The target is a DUF2922 domain-containing protein from Listeriaceae, possibly just one domain of it. Its sequence is: MKLIATVLFDNGTLSKYTCDYTSEESDVLDGVIEVVQDIYQNSGNGFVTIPGGPNEVGTLINVAKTSAITFEVIEEDVNES

The binder is a nanobody of 119 residues, numbered here sequentially along the chain. The starting design reads: QVQLQESGGGLVQAGGSLRLSCAASGIDISRLAAAWYRQTPGKQRERIAIIKRDGSTEYVDSVKGRFTISRDDAKNTMYLQMNSLIPEDTAVYYCNLALSGKAIRVEFWGRGTQVTVSS

A model of the two together, with the target as the first chain:
């Protein structure tokens, strides 16, 4: 599966970020969505990183500079090769 | 109003002790892992202690046995007990809250508190 984050920045730029995702991470993803909602509601200064792994190079997103973030989980069918 | 506020820093003689506190508001710390970082001038910020959501802890070798991370979920506060301090512990100390997976991470940082250890 893939996780797609679509980010609308305050300057009007729309960017997509994609990484590998497994169903074992669904509780973490749900928690991240809730925390991002709290940041928006409280005008907070939190950061989201995609991919988030400790030894992976990820994109650091300053949530305070974003107007919207959409998360999608898509399944990939790779049986055809 | 998600905010992290460090306190308890200051000047201490070598061999002394300090307890740092990090009070969180606007977020429940029990939902996140908590960590302390430190940064000396000219160096990158380093994670020195972490307490995970399940209560397990990890420390870097340079502080192991001298520093203890803990948290009090009822007070929404985490702590760093620092014993047997040495001049090399002089740094700005930052608290960090994070929820991390391989695909995605969210995190918060405090403003930092100075700790100075004199010989």
């Amino acid at each position: 599966m893939k996780l797609i984050a679509t980010v609308l920045f305050d300057n009007g730029t729309l960017s997509k970020y994609t990484c590998d995702y497994t169903s074992e991470e669904s509780d973490v993803l749900d928690g991240v969505i809730e925390v991002v909602q709290d940041i928006y509601q409280n005008s907070g200064n939190g950061f989201v990183t995609i991919p988030g792994g400790p030894n992976e190079v990820g994109t650091l997103i300053n949530v305070a500079k974003t107007s919207a973030i959409t998360f999608e989980v898509i399944e990939e069918d790779v049986n055809e090769s | 109003q998600v905010q992290l506020q460090e306190s308890g820093g200051g000047l201490v003689q070598a061999g002394g002790s300090l307890r740092l506190s990090c009070a969180a508001s606007g977020i429940d710390i029990s939902r996140l892992a908590a960590a302390w970082y430190r940064q000396t001038p000219g160096k990158q910020r380093e994670r020195i202690a972490i307490i995970k959501r399940d209560g397990s802890t990890e420390y870097v070798d340079s502080v192991k046995g001298r520093f203890t991370i803990s948290r009090d979920d009822a007070k929404n506060t985490m702590y760093l007990q620092m014993n047997s301090l040495i001049p090399e512990d002089t740094a700005v100390y930052y608290c960090n809250l994070a929820l991390s997976g391989k695909a995605i991470r969210v995190e918060f940082w405090g403003r930092g508190t100075q700790v100075t250890v004199s010989s």

How does this design sit? Its CDR3 loop does most of the work, lying between a target helix (Val28 to Asn42) and the strand and loop residues from Asn45 to Gly53. Gly101, Lys102, Ala103 and Arg105 of the binder hydrogen-bond through their backbones to the target's Glu25, Thr49, Gly52 and Gly53. Ile104 fills a greasy pocket made by the target's Leu3, Leu29, Val32, Val48, Ile50 and Phe71. Val106 and Phe108 rest on the helix, mainly at Val35. From CDR1, Arg31 forms salt bridges with the target's Glu34 and Asp38, and Ile27 touches Val35. All structures and outcomes here are computed by a model; none has been confirmed by experiment.

Take the CDR3 loop first. What happens if two of its residues become proline, as G101P/I104P?

Result: The G101P/I104P design ranks far lower, so the starting design stays the incumbent. Gly101 had a backbone hydrogen bond to the target's Gly53, and Ile104 filled the greasy pocket. With both prolines in place, the model can't settle on how the binder sits. A likely reason is that proline stiffens the loop, though the two mutations can't be judged apart.

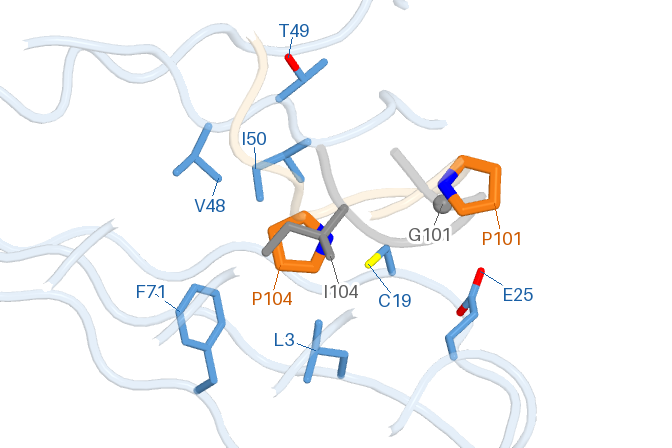
Close-up of G101P and I104P in the binder (old side chains gray, new ones orange), with target residues (blue) including Leu3, Val48, Ile50 and Phe71. Dashes in these pictures mark polar contacts in a single prediction; a bond that most other predictions lack is treated as absent in the text.

Now move along the same loop. What do R105S/V106I/E107D do together?

Result: With R105S/V106I/E107D the design is less likely to bind, by the model, and the incumbent stays. Ser105 keeps the backbone pairing with the target's Thr49 but loses Arg105's side-chain hydrogen bond to the backbone of Gly52, and its packing there. Ile106 holds Val32 and Val35 and adds Val48, while residue 107 still only grazes Phe47. Nearby, Gly101 and Lys102 lose backbone bonds to Gly52 and Gly53. Serine's shorter side chain probably explains the lost reach at 105, but the drop belongs to the set.

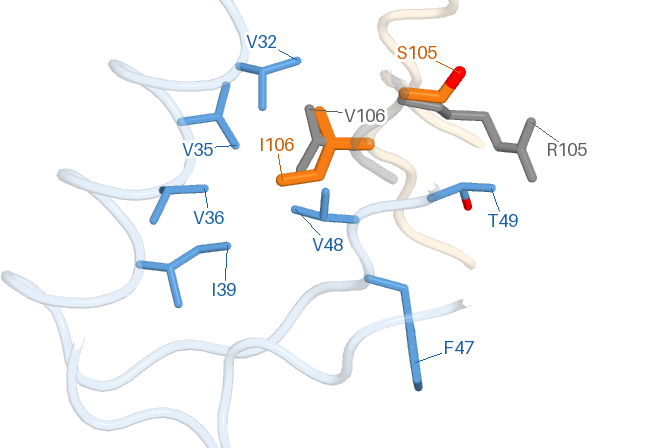
Close-up of R105S and V106I in the binder, with target residues including Val32, Val35, Val48 and Thr49.

What if the same stretch of CDR3 changes character, with R105F/V106Q/F108L?

Result: The R105F/V106Q/F108L design is predicted to impair binding severely, and the incumbent is kept. Arg105 had bonded to the target's Thr49 and Gly52, while Val106 and Phe108 sat against the helix at Val35. The model finds no dependable placement for the new trio. Glutamine is polar where valine met greasy helix residues, which may contribute, but nothing here separates it from the other two.

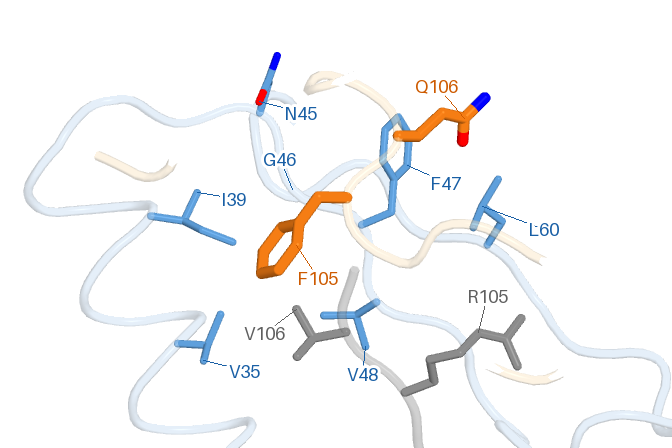
R105F and V106Q laid onto the earlier design's pose, with target residues including Val35, Phe47 and Val48.

Lys102 sits near the tip of CDR3. How does the design respond to K102S/E107D?

Result: K102S/E107D ranks far lower than the incumbent, which remains. Lys102 bonds through its backbone to the target's Glu25, Gly52 and Gly53, and Glu107 makes only slight contact with Phe47. The variant's pose is too uncertain to say which contacts survive. Serine does lack lysine's positive charge, which could matter beside the acidic Glu25, but that is only a guess.

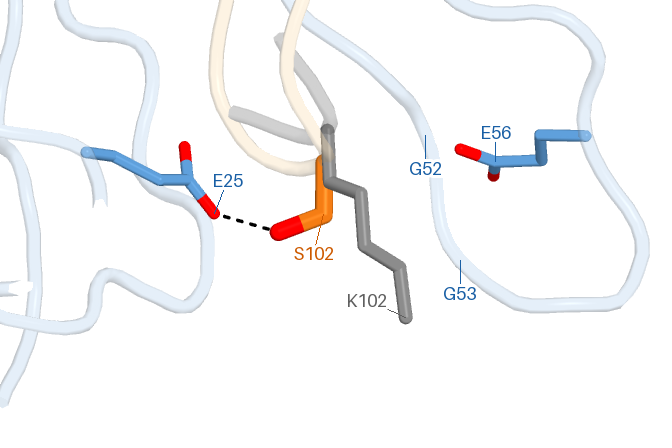
Close-up of K102S in the binder, with target residues Glu25, Gly52, Gly53 and Glu56.

Suppose position 102 becomes aromatic and a neighbor changes too: S100P/K102F?

Result: By the model, S100P/K102F is far less likely to bind, and the incumbent holds. Ser100 has only a light touch on the target's Val28, whereas Lys102 carries the backbone bonds to Glu25, Gly52 and Gly53. The predicted arrangement falls apart once both are replaced. Phenylalanine removes a positive charge next to Glu25 and proline stiffens the loop; either could be at fault.

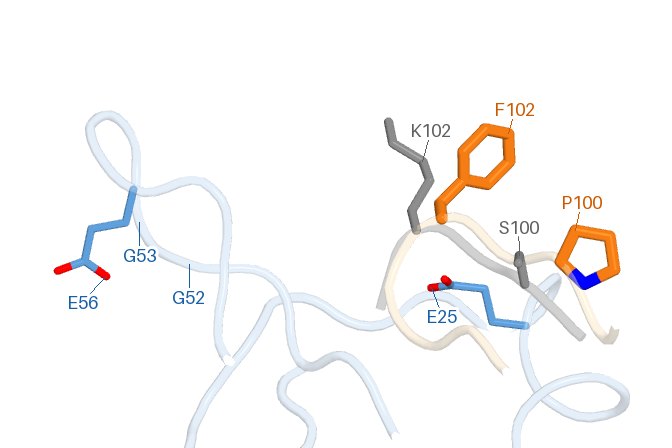
Close-up of S100P and K102F in the binder, with target residues Glu25, Gly52, Gly53 and Glu56.

Ala103 is a small residue in the middle of the loop. What do A103W/E107M do?

Result: A103W/E107M is predicted to diminish binding greatly, so the incumbent doesn't change. Ala103 bonds through its backbone to the target's Glu25 and Gly52, close to the surface. The model has no trustworthy position for Trp103 or Met107. The likeliest reason is size, since tryptophan is far bulkier than alanine, though E107M came along with it.

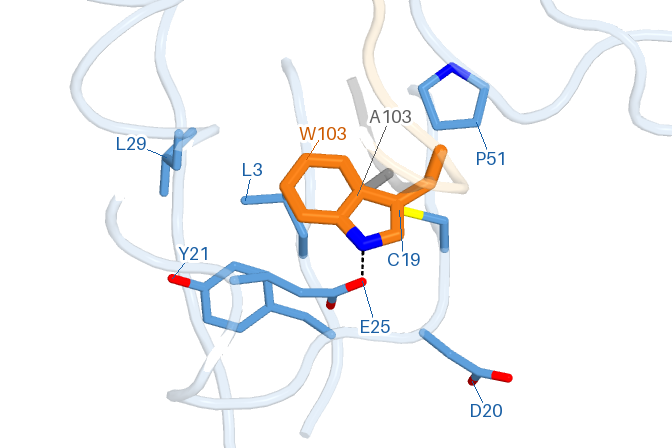
Close-up of A103W in the binder, with target residues including Leu3, Tyr21, Glu25 and Leu29.

Next, one mutation in CDR1 and one in the CDR3 pocket. How does R31L/I104V fare?

Result: R31L/I104V ranks higher and becomes the new incumbent. Arg31 gives up its salt bridges to the target's Glu34 and Asp38, and Leu31 packs against Glu34 and Val35 instead. Val104 covers less than Ile104 did, keeping Leu29 and Val32 out of six residues. The binder's Val2 gains a backbone hydrogen bond to Asn45. The listed contacts shrink overall, so they don't readily explain the gain; a slimmer side chain may simply fit the pocket with less strain.

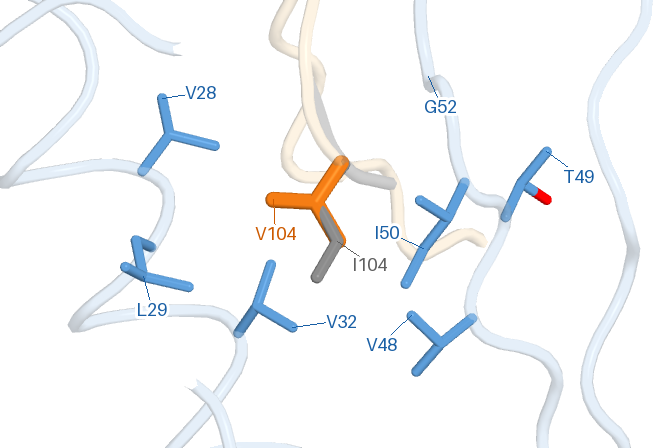
Close-up of I104V in the binder, with target residues including Leu29, Val32, Val48 and Ile50.

From this incumbent, what follows when charge returns to CDR1 and the end of CDR3 shifts, as L31K/E107D/F108L?

Result: The L31K/E107D/F108L design is predicted to improve binding, and it replaces the incumbent. Lys31 forms a salt bridge with the target's Glu34, Asp107 gains a backbone hydrogen bond to Phe47, and Leu108 trades Gly46 for Ile39 while keeping Val35. Val104 also reaches Phe71, and Trp109 packs on Phe47. There are costs: Val2 loses its bond to Asn45, Leu32 its packing on Val35, and Arg105 its side-chain bond to Gly52. Lysine's positive charge suits acidic Glu34, a fair partial reason for the gain.

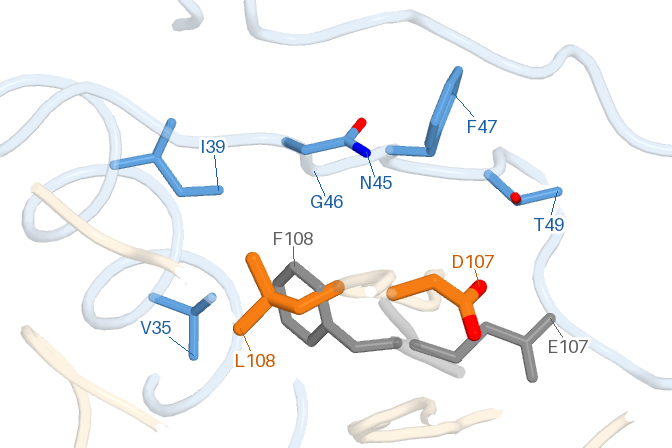
Close-up of E107D and F108L in the binder, with target residues including Val35, Ile39, Gly46 and Phe47.

Back to the tip of the loop. What does K102P/V106I do to this new incumbent?

Result: K102P/V106I ranks far lower, and the incumbent stays. Pro102 rests on the target's Glu25 but has none of Lys102's backbone bonds to Glu25, Gly52 and Gly53. Gly101 and Ala103 lose backbone bonds too, and Leu108 lets go of Ile39. Ile106 touches the same Val32, Val35 and Val48 as Val106 did. The visible losses therefore cluster around Pro102, whose rigidity is a plausible cause.

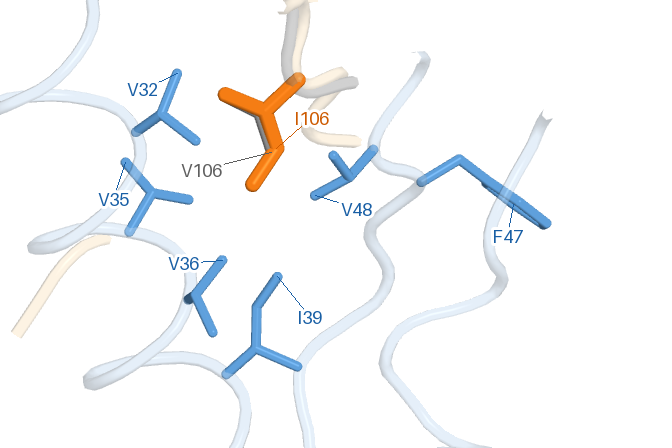
Close-up of V106I in the binder, with target residues including Val32, Val35, Phe47 and Val48.

Now two greasy positions, one in CDR1 and one at the start of CDR3. What of L32F/L99I?

Result: With L32F/L99I the design is more likely to bind, by the model, and it becomes the incumbent. Phe32 packs on the target's Val35, which Leu32 only brushed. Ile99 keeps Leu99's contacts with Val28 and Gly31. Val104 adds Leu3, while Ile27 gives up Val35. The larger aromatic ring at 32 probably helps cover that greasy patch, though the two mutations were not tried apart.

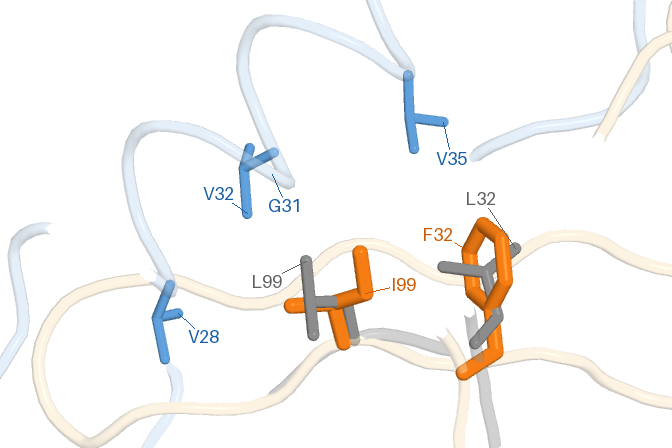
Close-up of L32F and L99I in the binder, with target residues Val28, Gly31, Val32 and Val35.

Three positions that face the target helix change at once. What comes of I99F/V106P/L108M?

Result: I99F/V106P/L108M is predicted to impair binding strongly, so the incumbent is retained. Ile99 sat on the target's Val28 and Gly31, Val106 on Val32, Val35 and Val48, and Leu108 on Val35 and Ile39. No reliable pose comes back for the replacements. Phenylalanine may be too big beside Gly31, but the blame can't be divided among the three.

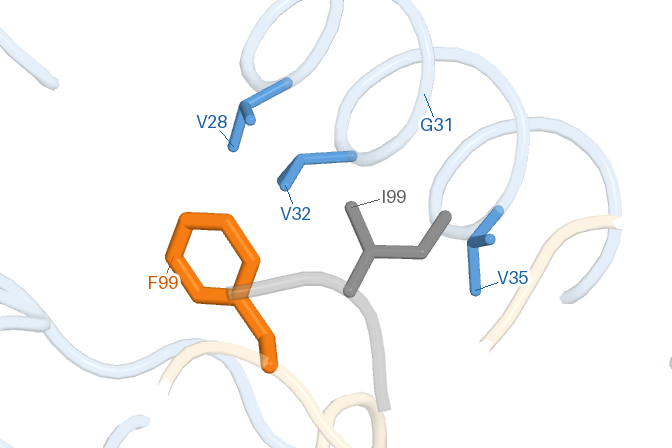
I99F laid onto the earlier design's pose, with target residues Val28, Gly31, Val32 and Val35.

What if one loop residue turns to asparagine and another loses its side chain, as S100N/L108G?

Result: S100N/L108G ranks far below the incumbent, which stands. Ser100 makes only passing contact with the target's Val28, but Leu108 packs on Val35 and Ile39. The model is unsure where this variant sits. Glycine has no side chain to cover those two greasy residues, which is the simplest reading, with S100N's share unknown.

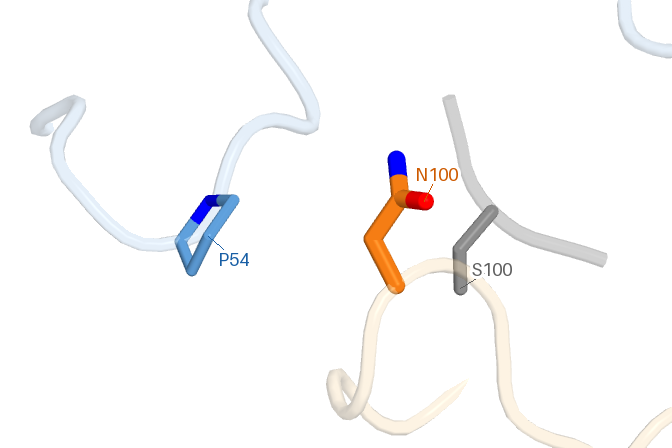
S100N laid onto the earlier design's pose, with target residue Pro54.

Consider the tip, the pocket and the end of the loop together: K102N/V104L/L108G?

Result: By the model, K102N/V104L/L108G is far less likely to bind, and the incumbent remains. Before the change, Lys102 bonds by backbone to the target's Glu25, Gly52 and Gly53, Val104 packs on Leu3, Leu29 and Val32, and Leu108 covers Val35 and Ile39. Afterward the binding mode is unclear. Glycine's missing side chain again offers a reason, alongside leucine's extra bulk in the pocket.

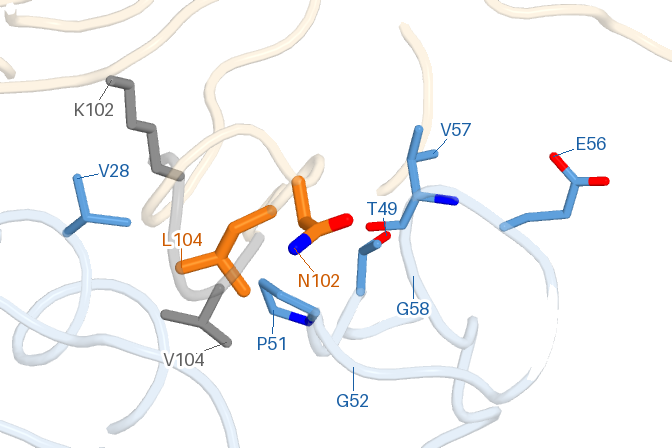
Close-up of K102N and V104L in the binder, with target residues including Val28, Thr49 and Gly52.

Does the pocket take isoleucine again, in the set G101K/V104I/R105P?

Result: G101K/V104I/R105P is predicted to diminish binding greatly, and the incumbent is unchanged. Gly101 and Arg105 had backbone bonds to the target's Gly53 and Thr49, and Val104 had its place in the pocket. The variant yields no believable arrangement. Lysine's bulk in place of glycine may be a problem, as may the stiff proline, so this says little about isoleucine itself.

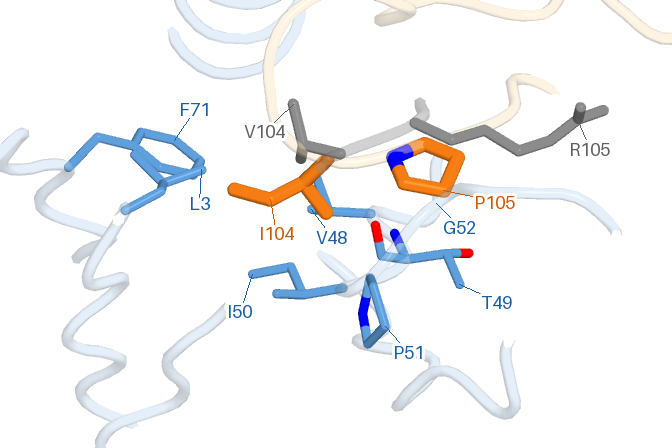
V104I and R105P laid onto the earlier design's pose, with target residues including Leu3, Thr49, Ile50 and Phe71.

What about an uncharged side chain at 102 with proline farther along, as K102Q/D107P?

Result: K102Q/D107P ranks far lower, and the incumbent keeps its place. Lys102's backbone bonds to the target's Glu25, Gly52 and Gly53 were in play, as was Asp107's backbone bond to Phe47. Neither can be traced with confidence in the variant. Proline's stiffness at 107 is one possible cause, and lysine's lost charge is another.

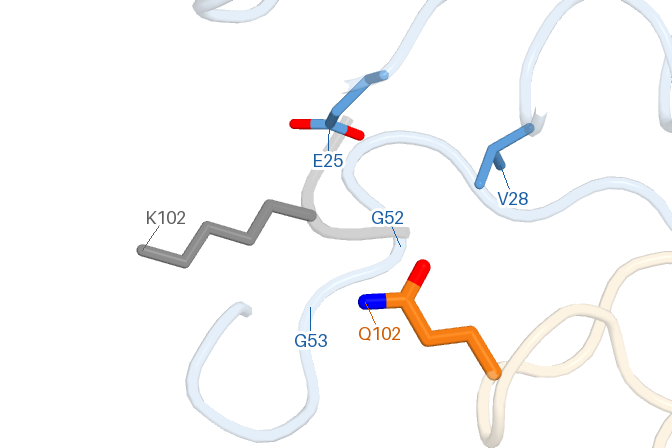
K102Q laid onto the earlier design's pose, with target residues Glu25, Val28, Gly52 and Gly53.

One mutation lies in CDR1, away from the target, and two in CDR3. What do G26F/I99T/G101T bring?

Result: G26F/I99T/G101T is predicted to impair binding badly, leaving the incumbent in place. Gly26 has no lasting contact with the target, while Ile99 packs on Val28 and Gly31, and Gly101 bonds by backbone to Gly53. The model gives no firm pose for the trio. Threonine is more polar than isoleucine and so suits Val28 less, which may be part of the story.

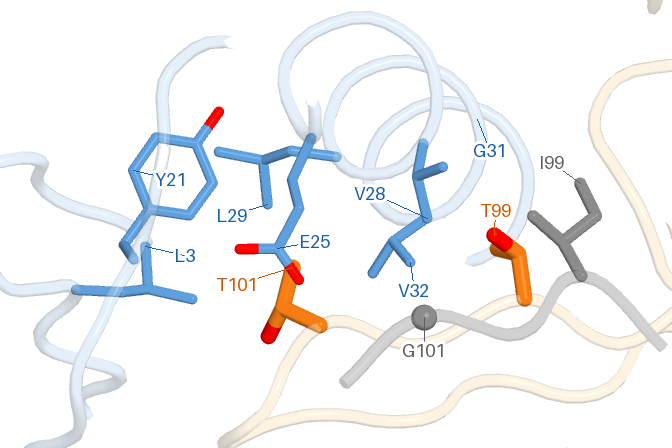
Close-up of I99T and G101T in the binder, with target residues including Glu25, Val28, Leu29 and Gly31.

Finally, three swaps for close relatives: what do K102R/D107E/L108F do?

Result: K102R/D107E/L108F ranks far lower, and the incumbent stays. Yet Arg102 keeps every backbone bond Lys102 had, Glu107 keeps the one to the target's Phe47, and Phe108 touches more, adding Asn45 and Gly46 to Val35 and Ile39. The losses lie elsewhere: Val2 releases Asp38 and Ser43, and Trp109 drops its backbone bond to Asn45. Phenylalanine's greater size may disturb that edge, but the contacts don't fully account for so large a fall.

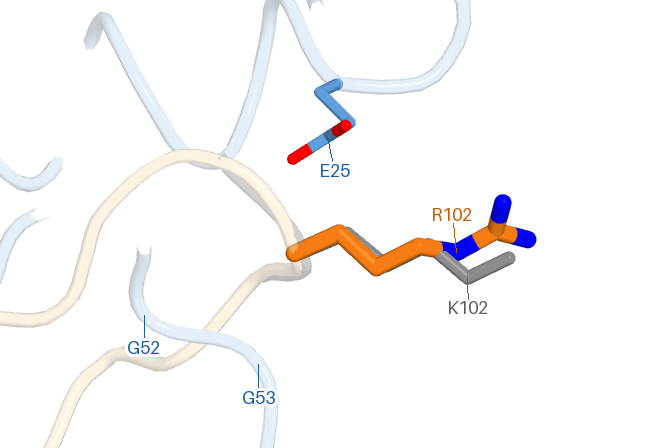
Close-up of K102R in the binder, with target residues Glu25, Gly52 and Gly53.

The best design overall is therefore the one that took in L32F/L99I. Against the start it carries R31K/L32F/L99I/I104V/E107D/F108L, and it is predicted to bind far better, with a confident modelled interface. Its sequence is: QVQLQESGGGLVQAGGSLRLSCAASGIDISKFAAAWYRQTPGKQRERIAIIKRDGSTEYVDSVKGRFTISRDDAKNTMYLQMNSLIPEDTAVYYCNLAISGKAVRVDLWGRGTQVTVSS

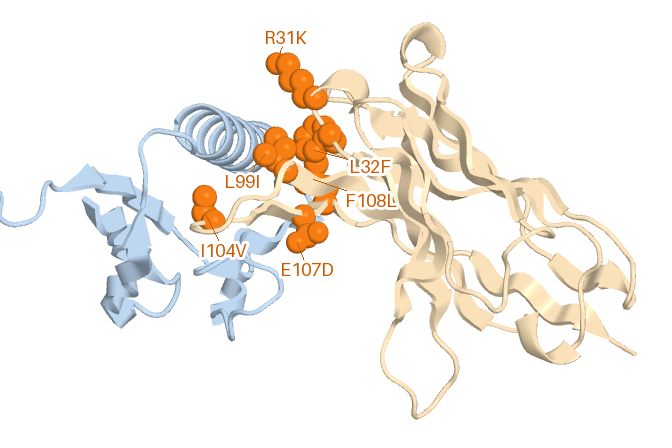
The whole final complex, target pale blue and binder pale orange, with the side chains that differ from the start as orange spheres.

What does this target want from a binder? The predictions favor a CDR3 loop that runs its backbone along the target's Glu25, Phe47, Thr49, Gly52 and Gly53, with modest greasy side chains turned to the helix and pocket.

At 101 to 103, they favor keeping Gly, Lys and Ala. Every replacement tried there sits in a design that ranks far lower, always with company, so no single one is proven harmful. Even arginine at 102 fares no better, though the contacts seen there are made by the backbone, which leaves the role of lysine's side chain open.

At 104, valine is the best choice seen, and at 106 valine also stays; larger, polar or proline replacements appear only in losing sets. At 99 and 108, isoleucine and leucine serve well. Leucine at 108 also appears in one losing set, so its value depends on its surroundings. Arg105 is best kept, although its side-chain bond to Gly52 proves dispensable. Aspartate at 107 belongs to the best design but also to two losing ones, so it is no gain by itself.

In CDR1, a positive charge at 31 can meet the target's Glu34, and an aromatic ring at 32 can cover Val35. What the predictions advise against is proline anywhere tried in CDR3, bulk at 103, and glycine at 108, each with the caution that its effect was never isolated.